At the heart of this site is a tryptophan on a helix, flanked by arginines and lysines that make the surface around it strongly basic. It belongs to the IS150 protein InsJ-like helix-turn-helix domain-containing protein, and helix-turn-helix domains commonly bind DNA, which fits that positive charge. The binder is an antibody Fv. All structures and binding effects described here were inferred by computation; none was observed in an experiment.

Target sequence: MEKPTNQQYSFEIKKEVAERHRAGETAMDLAREFGLSSEQLVRAWSWKWRKGGDEALKPKPKGRPKGSVAPKPLSEEEKLRRQIARLEAENAYLKNCGT

Starting binder, heavy-chain then light-chain: VH: QVQLQQSGAELVKPGASVKLSCKASGYTFTSGLMYWVKQRPGQGLEWIGEIRPENGETNFNEKFKSKATLTVDKSSSTAYMQLSSLTSEDSAVYYCTRYVDTWYWGQGTLVTVSA VL: DIQMTQSPASLSVSVGETVTITCRASENKDGDVAWYQQKQGKSPQLLVYANAALEDGVPSRFSGSGSGTQYSLKINSLQSEDFGSYYCQHEANYILTFGGGTKLEIK

Structure prediction before any mutation:
């Protein structure tokens, strides 16, 4: 099965990343754990969430985006691949901590 | 349709206090932060402080901690800023502003402190 | 609270030029910088946030960079609609500080 060509992140992922970044986890560690394309995404989501809460992380209202590059929804396969990467990172962390 | 409607212009004497309002509509008032910004005529922007409407928590620019008091009324979706012990240095336009999917700004409230 | 020193205070340039506006934080707080444009008589508009994230709808000729104490906004190939005032805003530990502003005028 081919890997999706466009990357979009769910509200739930954005919120968890933003919450943990605001709680003190670094952007680099979060980007690595969640398989994000850069730590800049962590900083951007954190910034928006702090200022506007959950609404700031949700997709713009559906309808006709006027030539904007609206975030495209992740395919089900891409969502699962990212969840697997996240869980694999967590397992490696827990294994290294000896738990 | 996110809107921030601010109260009208104020002409006040030195030493008085004034309470400015910012009525919000078109979004979930308790989600995120409301900011207050000062801009003197022809000058730059100064952050005054922020309030989280959900719980009333505030953070202030140190310069304004003793000058400004921020409150909210969740039932009317209105934010308030009280400015105390007014001087001519407090003459400015005051904005409320809120990020939702972009920044939304109130129209500003002009406060003029004149003897 | 930190101080943000924004430079230059004003700049007279022609359409098509590339400009760089800088902000220096008085200390390293590992904070985030945002950049705003303000046209005469209008509210500020966000250009860049979280140091380098471009706000939706902002032309790609705008870019932000920096970390620690040094931050920059770069405008490539200035357009006539880019003239106005620019402000940086630093945020760390729940404290926001605006720079003094840069007035960008047509030469």
């Amino acid at each position: 099965m081919e890997k999706p060509t466009n990357q979009q992140y769910s509200f739930e992922i954005k919120k968890e990343v933003a919450e943990r970044h605001r709680a003190g986890e670094t952007a680099m560690d979060l980007a690595r754990e969640f398989g994000l394309s850069s730590e800049q995404l962590v900083r951007a989501w954190s910034w928006k969430w702090r200022k506007g809460g959950d609404e700031a992380l949700k997709p713009k209202p559906k309808g006709r985006p006027k030539g904007s590059v609206a975030p495209k929804p992740l395919s089900e396969e891409e969502k699962l691949r990212r969840q697997i990467a996240r869980l694999e990172a967590e397992n490696a962390y827990l294994k290294n901590c000896g738990t | 349709q996110v809107q921030l409607q601010q109260s009208g212009a104020e002409l006040v004497k030195p030493g008085a206090s004034v309470k400015l309002s910012c009525k919000a509509s078109g979004y979930t008032f308790t989600s995120g932060l409301m900011y207050w910004v000062k801009q003197r005529p022809g000058q730059g922007l100064e952050w005054i402080g922020e309030i989280r409407p959900e719980n009333g928590e505030t953070n202030f620019n140190e310069k304004f901690k003793s000058k400004a008091t921020l409150t909210v009324d969740k039932s009317s979706s209105t934010a308030y800023m009280q400015l105390s012990s007014l001087t001519s240095e407090d003459s400015a336009v005051y904005y409320c502003t809120r990020y939702v999917d972009t920044w939304y700004w109130g129209q500003g409230t002009l406060v003029t402190v004149s003897a | 609270d930190i101080q943000m020193t924004q430079s230059p205070a004003s700049l007279s340039v022609s359409v098509g030029e590339t400009v760089t506006i800088t902000c220096r934080a008085s200390e390293n707080k590992d904070g985030d910088v945002a950049w705003y444009q303000q046209k005469q008589g209008k509210s500020p508009q966000l250009l860049v946030y979280a140091n380098a994230a471009l706000e939706d709808g902002v032309p790609s000729r705008f870019s932000g960079s920096g970390s620690g104490t040094q931050y920059s906004l770069k405008i490539n190939s200035l357009q006539s609609e880019d003239f106005g005032s620019y402000y940086c805003q630093h945020e760390a530990n729940y404290i926001l500080t605006f720079g003094g502003g840069t007035k960008l005028e047509i030469k």

Numbering runs sequentially along each chain, not by an antibody scheme. The tryptophan is the target's W47. In the starting model, heavy-chain Y99 and W103 and light-chain L46, Y49 and A50 lay against it. Acidic binder residues surrounded that core: heavy-chain E50 and light-chain E91 paired with the target's R50, light-chain D30 and D32 with its R43, and light-chain D56 with its K60. This starting design was the first template.

The first mutant carried heavy-chain R98N, in CDR-H3. R98 had used its side chain to hydrogen-bond the backbone of the target's G52. On this prediction, R98N would make binding no different, so the template stayed. N98 made no lasting contact with the target, and nearby hydrogen bonds from heavy-chain T28 and S31 disappeared too. The likely reading is that these polar contacts at the helix end contributed little.

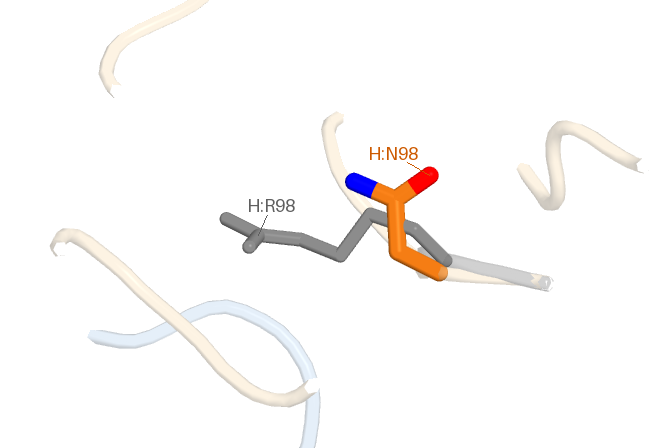
Heavy-chain R98N, old side chain gray and new one orange; target residues are blue in these close-ups, but none is close enough to be drawn here. Throughout, dashed lines are the polar contacts of just the one model drawn; the text follows the consensus of the predictions, so the two can differ.

The next mutant combined three light-chain substitutions: G31E in CDR-L1, Y49K in the framework and A50T in CDR-L2. G31 had only brushed the target's R43. Y49 had lain against A44, W47 and K48 and hydrogen-bonded K48, while A50 had made a backbone hydrogen bond to Q40 and touched R43 and W47. For this triple variant, we'd expect binding to be on par with the template's, and the template was kept. E31 found no lasting partner, K49 kept W47 but brought a like charge near K48, and T50 rested on A44. Light-chain E91 gained a hydrogen bond to W47 but lost its packing against R50. Because the three came together, their separate effects cannot be told apart.

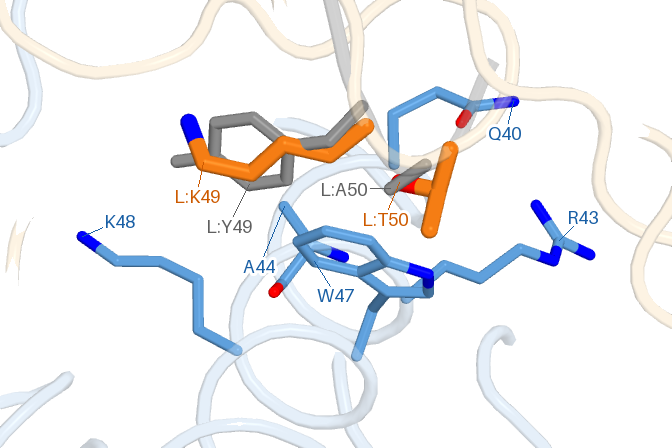
Light-chain Y49K and A50T, with the target's Q40, R43, A44, W47 and K48.

Heavy-chain G56D followed, in CDR-H2, where G56 had no lasting contact with the target. Introducing G56D into the binder was predicted to keep its affinity for the target, and the template did not change. D56 touched nothing lasting either. The modelled pose shifted, gaining a contact between heavy-chain Q3 and the target's P71 and losing a backbone hydrogen bond from T28 to E55. The position probably sits too far out for its charge to matter.

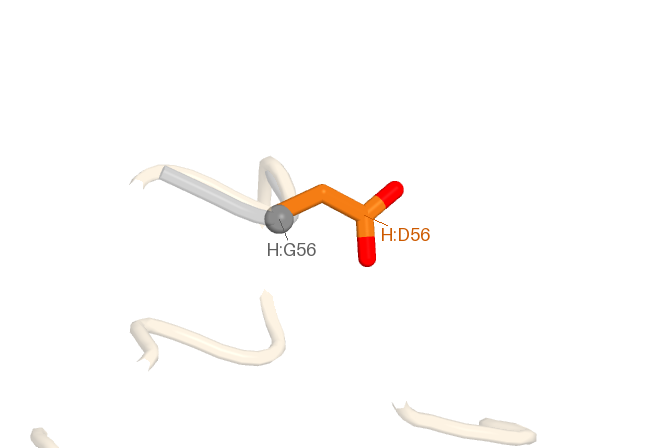
Heavy-chain G56D; no target residue is close enough to be drawn.

The fourth mutant carried light-chain E91Q, in CDR-L3. E91 had formed salt bridges with the target's R50 and K51 and lain against R50. Consider E91Q, which was predicted to worsen binding; the template stayed. Q91 kept only a hydrogen bond to K51. The pose moved, light-chain D32 lost its salt bridge with R43, and heavy-chain A9 came to rest on R86. The likely cause is the loss of a negative charge between two basic residues.

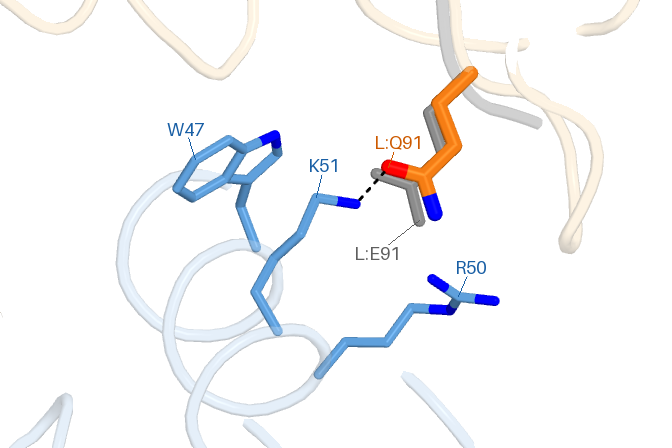
Light-chain E91Q, with the target's W47, R50 and K51.

Light-chain D56F, in CDR-L2, replaced an aspartate that had formed a salt bridge with the target's K60. If D56F is made, the binder is expected to bind the target equally well, so the template was retained. F56 settled against K62 instead, the pose shifted, and both of heavy-chain T28's hydrogen bonds to E55 were lost. The K60 salt bridge therefore seems to have been worth little, or its loss was offset by the new packing.

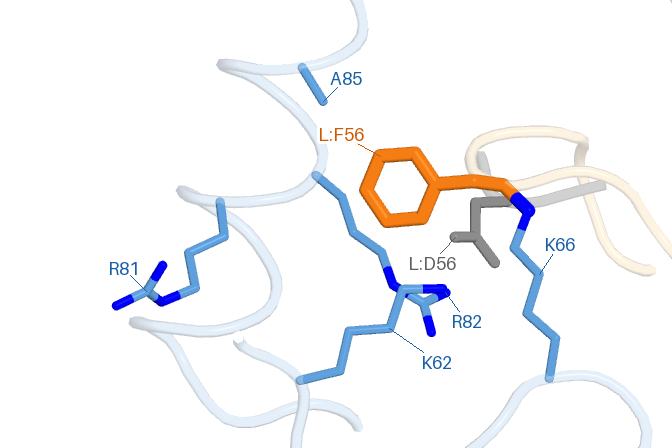
Light-chain D56F, with the target's K62, K66, R81, R82 and A85.

Light-chain A50Q returned to the position that had carried threonine in the triple mutant. In the template, A50 made its backbone hydrogen bond to the target's Q40 and lay against R43 and W47. The A50Q variant was set against the template, and its predicted binding was found to be superior; it became the new template. Q50 kept its packing on R43 and W47, and its side chain hydrogen-bonded the backbone of R43 and A44. Those polar contacts may explain the gain, although the shifted pose also lost the salt bridges from light-chain D30 and D32 to R43.

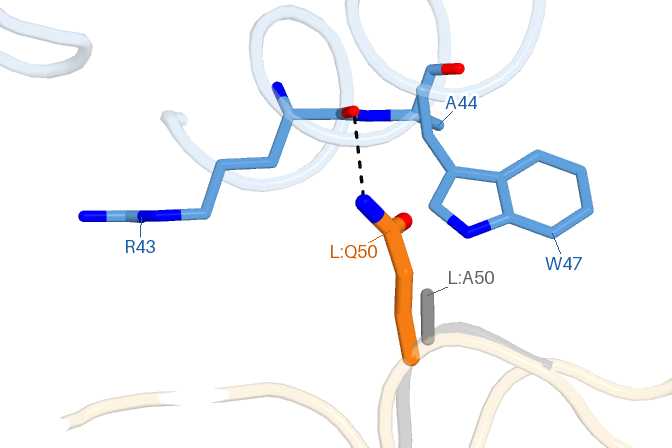
Light-chain A50Q, with the target's R43, A44 and W47.

With Q50 in place, light-chain Y94D was tried in CDR-L3. Y94 had hydrogen-bonded the target's R22 and lain against R22 and R50. On this prediction, Y94D would make binding stronger, and it was carried forward into the template. D94 formed salt bridges with both arginines, while light-chain D56 lost its own with K60. An acid between two arginines is a natural charge match, which probably accounts for the improvement.

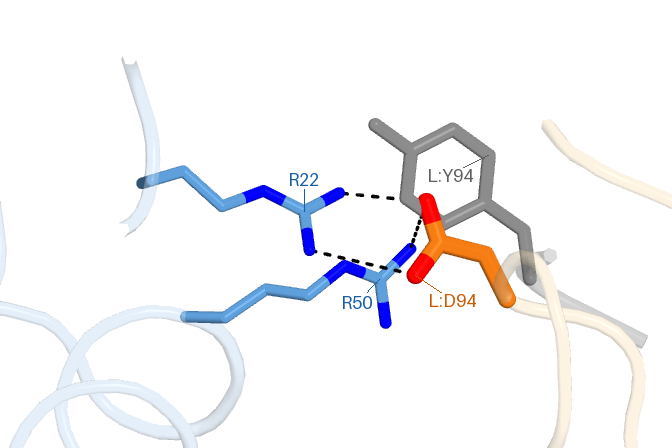
Light-chain Y94D, with the target's R22 and R50.

Heavy-chain Y104N changed a CDR-H3 residue that had no lasting contact with the target. For the Y104N variant, we'd expect binding to be on par with the template's, which stayed as it was. N104 merely grazed the target's V69, and heavy-chain Q1 moved against the same valine. The position looks peripheral, so a smaller polar side chain changed little.

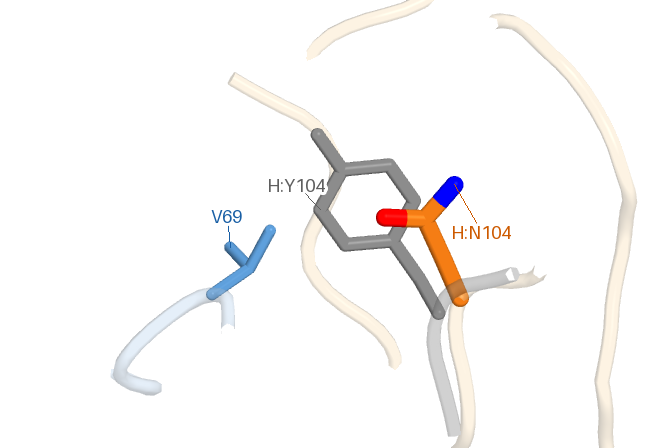
Heavy-chain Y104N, with the target's V69.

Heavy-chain Y99D, also in CDR-H3, removed an aromatic ring that had lain across the target's W47, K48, K51 and A56. Introducing Y99D into the binder was predicted to lower its affinity for the target by a large margin, and the template was kept. No trustworthy placement of the mutant emerged, so its new contacts cannot be read. The likely reason is that aspartate, though its charge suits the lysines, is too small and polar to replace the ring against W47.

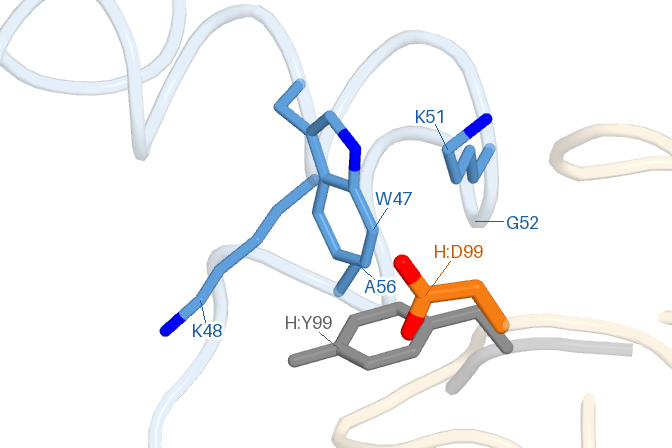
Heavy-chain Y99D, with the target's W47, K48, K51, G52 and A56.

Heavy-chain E57K reversed a charge in CDR-H2 at a residue without lasting target contact. Consider E57K, which was predicted to leave binding alone; the template did not change. K57 made no lasting contact either, and the only gain was a distant backbone hydrogen bond from heavy-chain V113 to the target's N96. Even a reversed charge seems to count for little this far from the target.

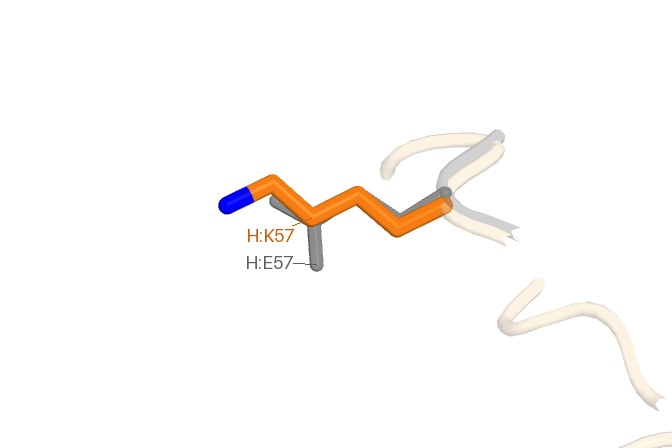
Heavy-chain E57K; no target residue is close enough to be drawn.

Light-chain Q50K came back to CDR-L2. Q50 had hydrogen-bonded the target's Q40 and the backbone of R43 and A44, and had lain against R43 and W47. If Q50K is made, the binder is expected to bind the target worse, so Q50 stayed in the template. K50 lost all of those contacts and the pose shifted, despite a new salt bridge from heavy-chain D101 to R64. A positive side chain beside R43 was probably repelled.

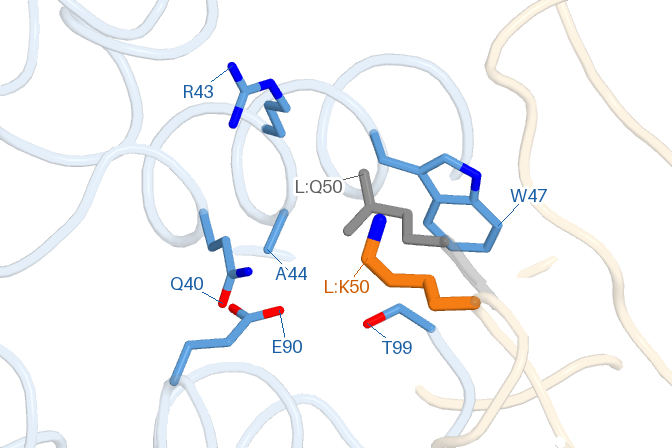
Light-chain Q50K, with the target's Q40, R43, A44, W47, E90 and T99.

Heavy-chain D101S affected a CDR-H3 residue that had only skimmed the target's K60. The D101S variant was set against the template, and its predicted binding was found to be indistinguishable; the template remained. S101 skimmed K60 in much the same way. With so slight a contact before and after, losing the charge appears to have cost nothing.

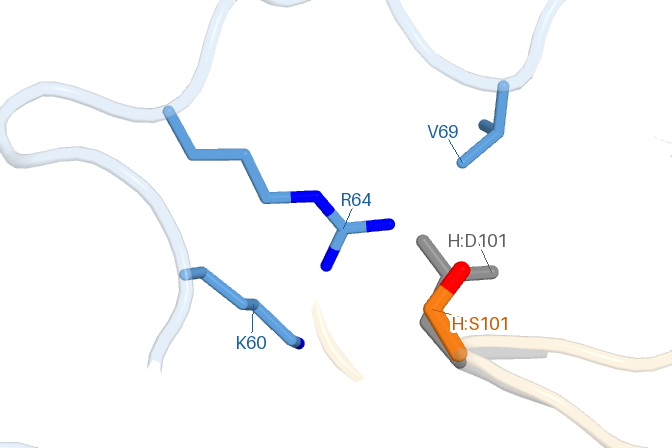
Heavy-chain D101S, with the target's K60, R64 and V69.

Heavy-chain G32S, in CDR-H1, added a side chain where glycine had passed close to the target's R50, K51, G52 and G53. On this prediction, G32S would make binding weaker, and the template was kept. S32 rested on G52, but hydrogen bonds from heavy-chain T28 and S31 and from light-chain Q50 to Q40 were lost. The added bulk may have crowded this close approach.

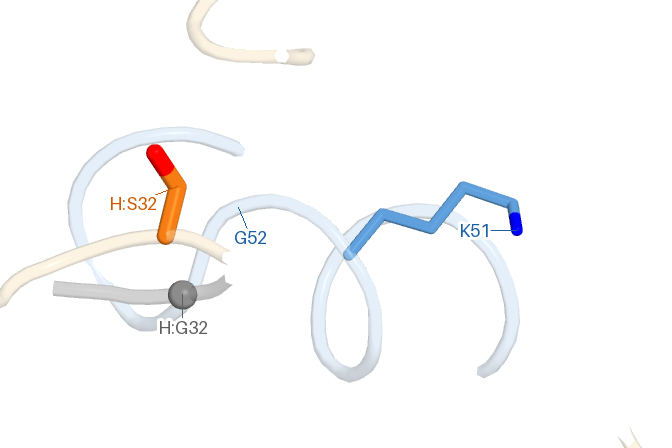
Heavy-chain G32S, with the target's K51 and G52.

Next door, heavy-chain S31L replaced a serine whose side chain had hydrogen-bonded the backbone of the target's G52. For the S31L variant, we'd expect binding to be weaker than the template's, so S31 was retained. L31 lay against D54, and light-chain Q50 lost a hydrogen bond to the backbone of R43. The missing G52 bond is not explanation enough, since R98N had lost it without penalty; a greasy side chain beside an aspartate is the likelier fault.

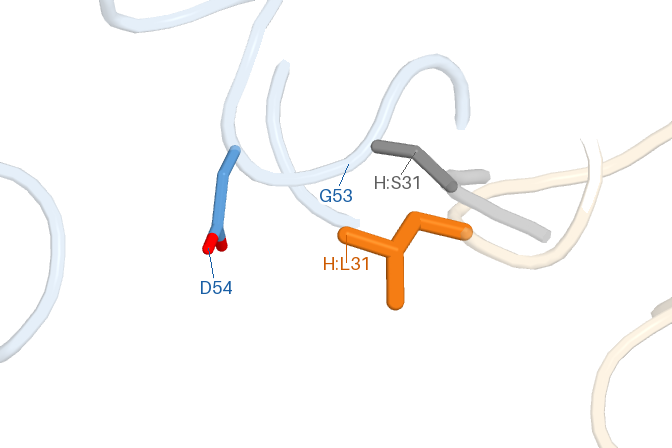
Heavy-chain S31L, with the target's G53 and D54.

Heavy-chain Y35E, at the end of CDR-H1, replaced a tyrosine that had hydrogen-bonded the target's R50 and K51. Introducing Y35E into the binder was predicted to raise its affinity for the target, and it joined the template. E35 formed a salt bridge with K51, heavy-chain E50 gained one as well, and heavy-chain L33 moved against the same lysine. Light-chain Q50 lost its bond to Q40 and its packing on W47. The new negative charge facing K51 probably outweighed those losses.

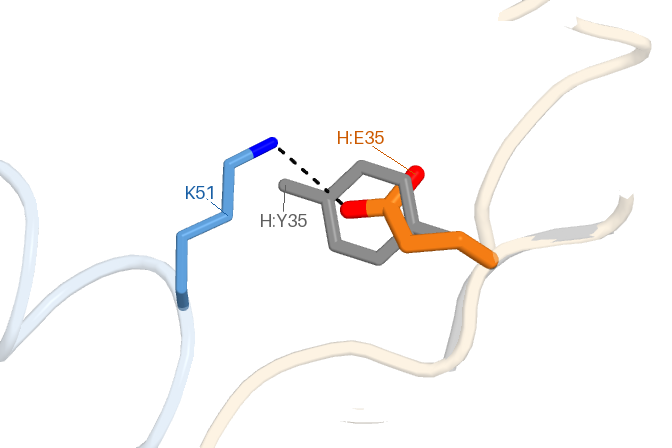
Heavy-chain Y35E, with the target's K51.

Heavy-chain R52F, in CDR-H2, removed an arginine that had sat near the like charge of the target's R50. Consider R52F, which was predicted to leave binding alone; the template stayed. F52 lay against R50 and heavy-chain D101 against K60, but the pose shifted and light-chain E91 lost its salt bridge with R50. That loss may have cancelled the benefit of relieving the repulsion.

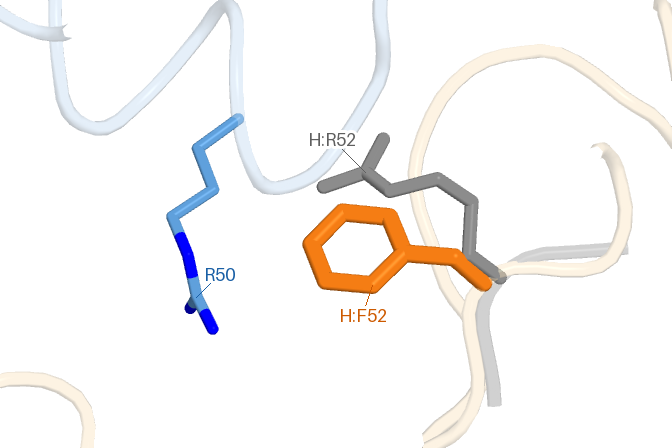
Heavy-chain R52F, with the target's R50.

Another mutant combined heavy-chain D101S and W103L, both in CDR-H3, with light-chain Q50A. D101 had no lasting contact in this template, W103 lay against the target's W47 and K51, and Q50 hydrogen-bonded the backbone of R43 while touching R43 and A44. If all three are made, the binder is expected to bind the target better, and the combination became the template. S101 rested on K60, L103 touched nothing lasting, and A50 recovered its backbone bond to Q40 and its packing on R43 and W47. Light-chain D30 regained its salt bridge with R43, while heavy-chain E50 lost the one with K51. D101S alone had been neutral in an earlier template, but nothing isolates the other two here, so the gain belongs to the set.

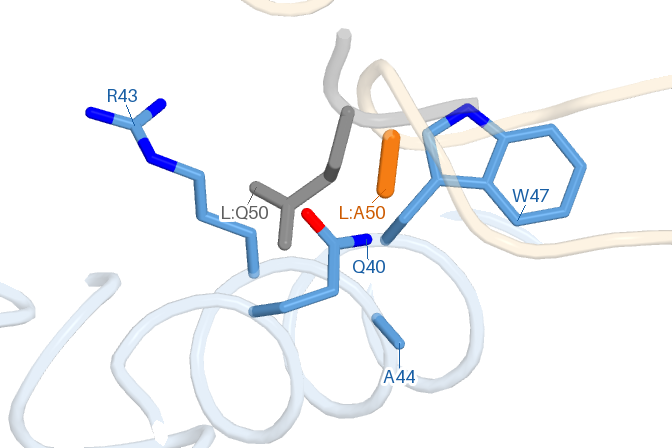
Light-chain Q50A, with the target's Q40, R43, A44 and W47.

That triple mutant was the best design overall, predicted to bind far better than the starting binder. It differed from the start by heavy-chain Y35E, D101S and W103L and light-chain Y94D, with light-chain position 50 back to alanine.

Final binder, heavy-chain then light-chain: VH: QVQLQQSGAELVKPGASVKLSCKASGYTFTSGLMEWVKQRPGQGLEWIGEIRPENGETNFNEKFKSKATLTVDKSSSTAYMQLSSLTSEDSAVYYCTRYVSTLYWGQGTLVTVSA VL: DIQMTQSPASLSVSVGETVTITCRASENKDGDVAWYQQKQGKSPQLLVYANAALEDGVPSRFSGSGSGTQYSLKINSLQSEDFGSYYCQHEANDILTFGGGTKLEIK

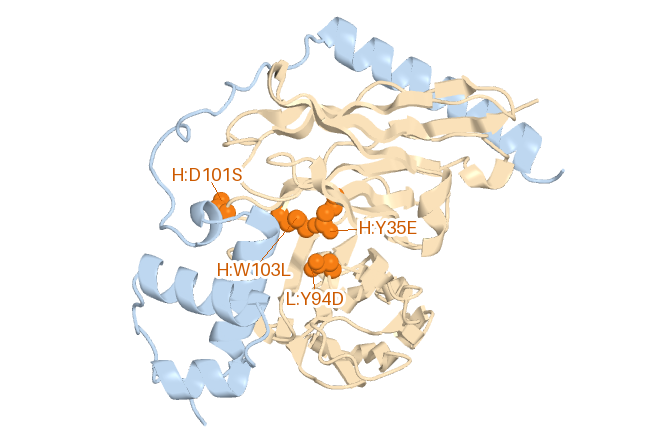
The whole final complex, target pale blue and binder pale orange, with the side chains that differ from the start as orange spheres.

For this target, the predictions favor an aromatic anchor ringed by acids. Heavy-chain Y99 should stay a large aromatic over W47, K48, K51 and A56; aspartate there was the most damaging substitution tried. The arginines and lysines around W47 want negative partners: light-chain E91 for R50 and K51, light-chain D94 for R22 and R50, and heavy-chain E35 for K51. Heavy-chain E50, paired with R50, fits the same pattern but was never varied.

Not every salt bridge mattered equally. Light-chain D56 could be replaced without a predicted cost, and binding was predicted to improve in one mutant even as D30 and D32 let go of R43. Acids are best placed close to W47, at R22, R50 and K51, rather than out toward K60.

At light-chain position 50, next to R43, the predictions accept small or uncharged side chains. Glutamine beat alanine in one background, yet alanine returned within a better combination, so the choice depends on its surroundings; lysine is best avoided. In CDR-H1, they favor keeping glycine at heavy-chain 32 and a small polar residue at 31, not leucine. Tryptophan at heavy-chain 103 seems dispensable, though only in company with other changes. Heavy-chain positions 56, 57 and 104 had little predicted influence and offer room for changes made for other reasons.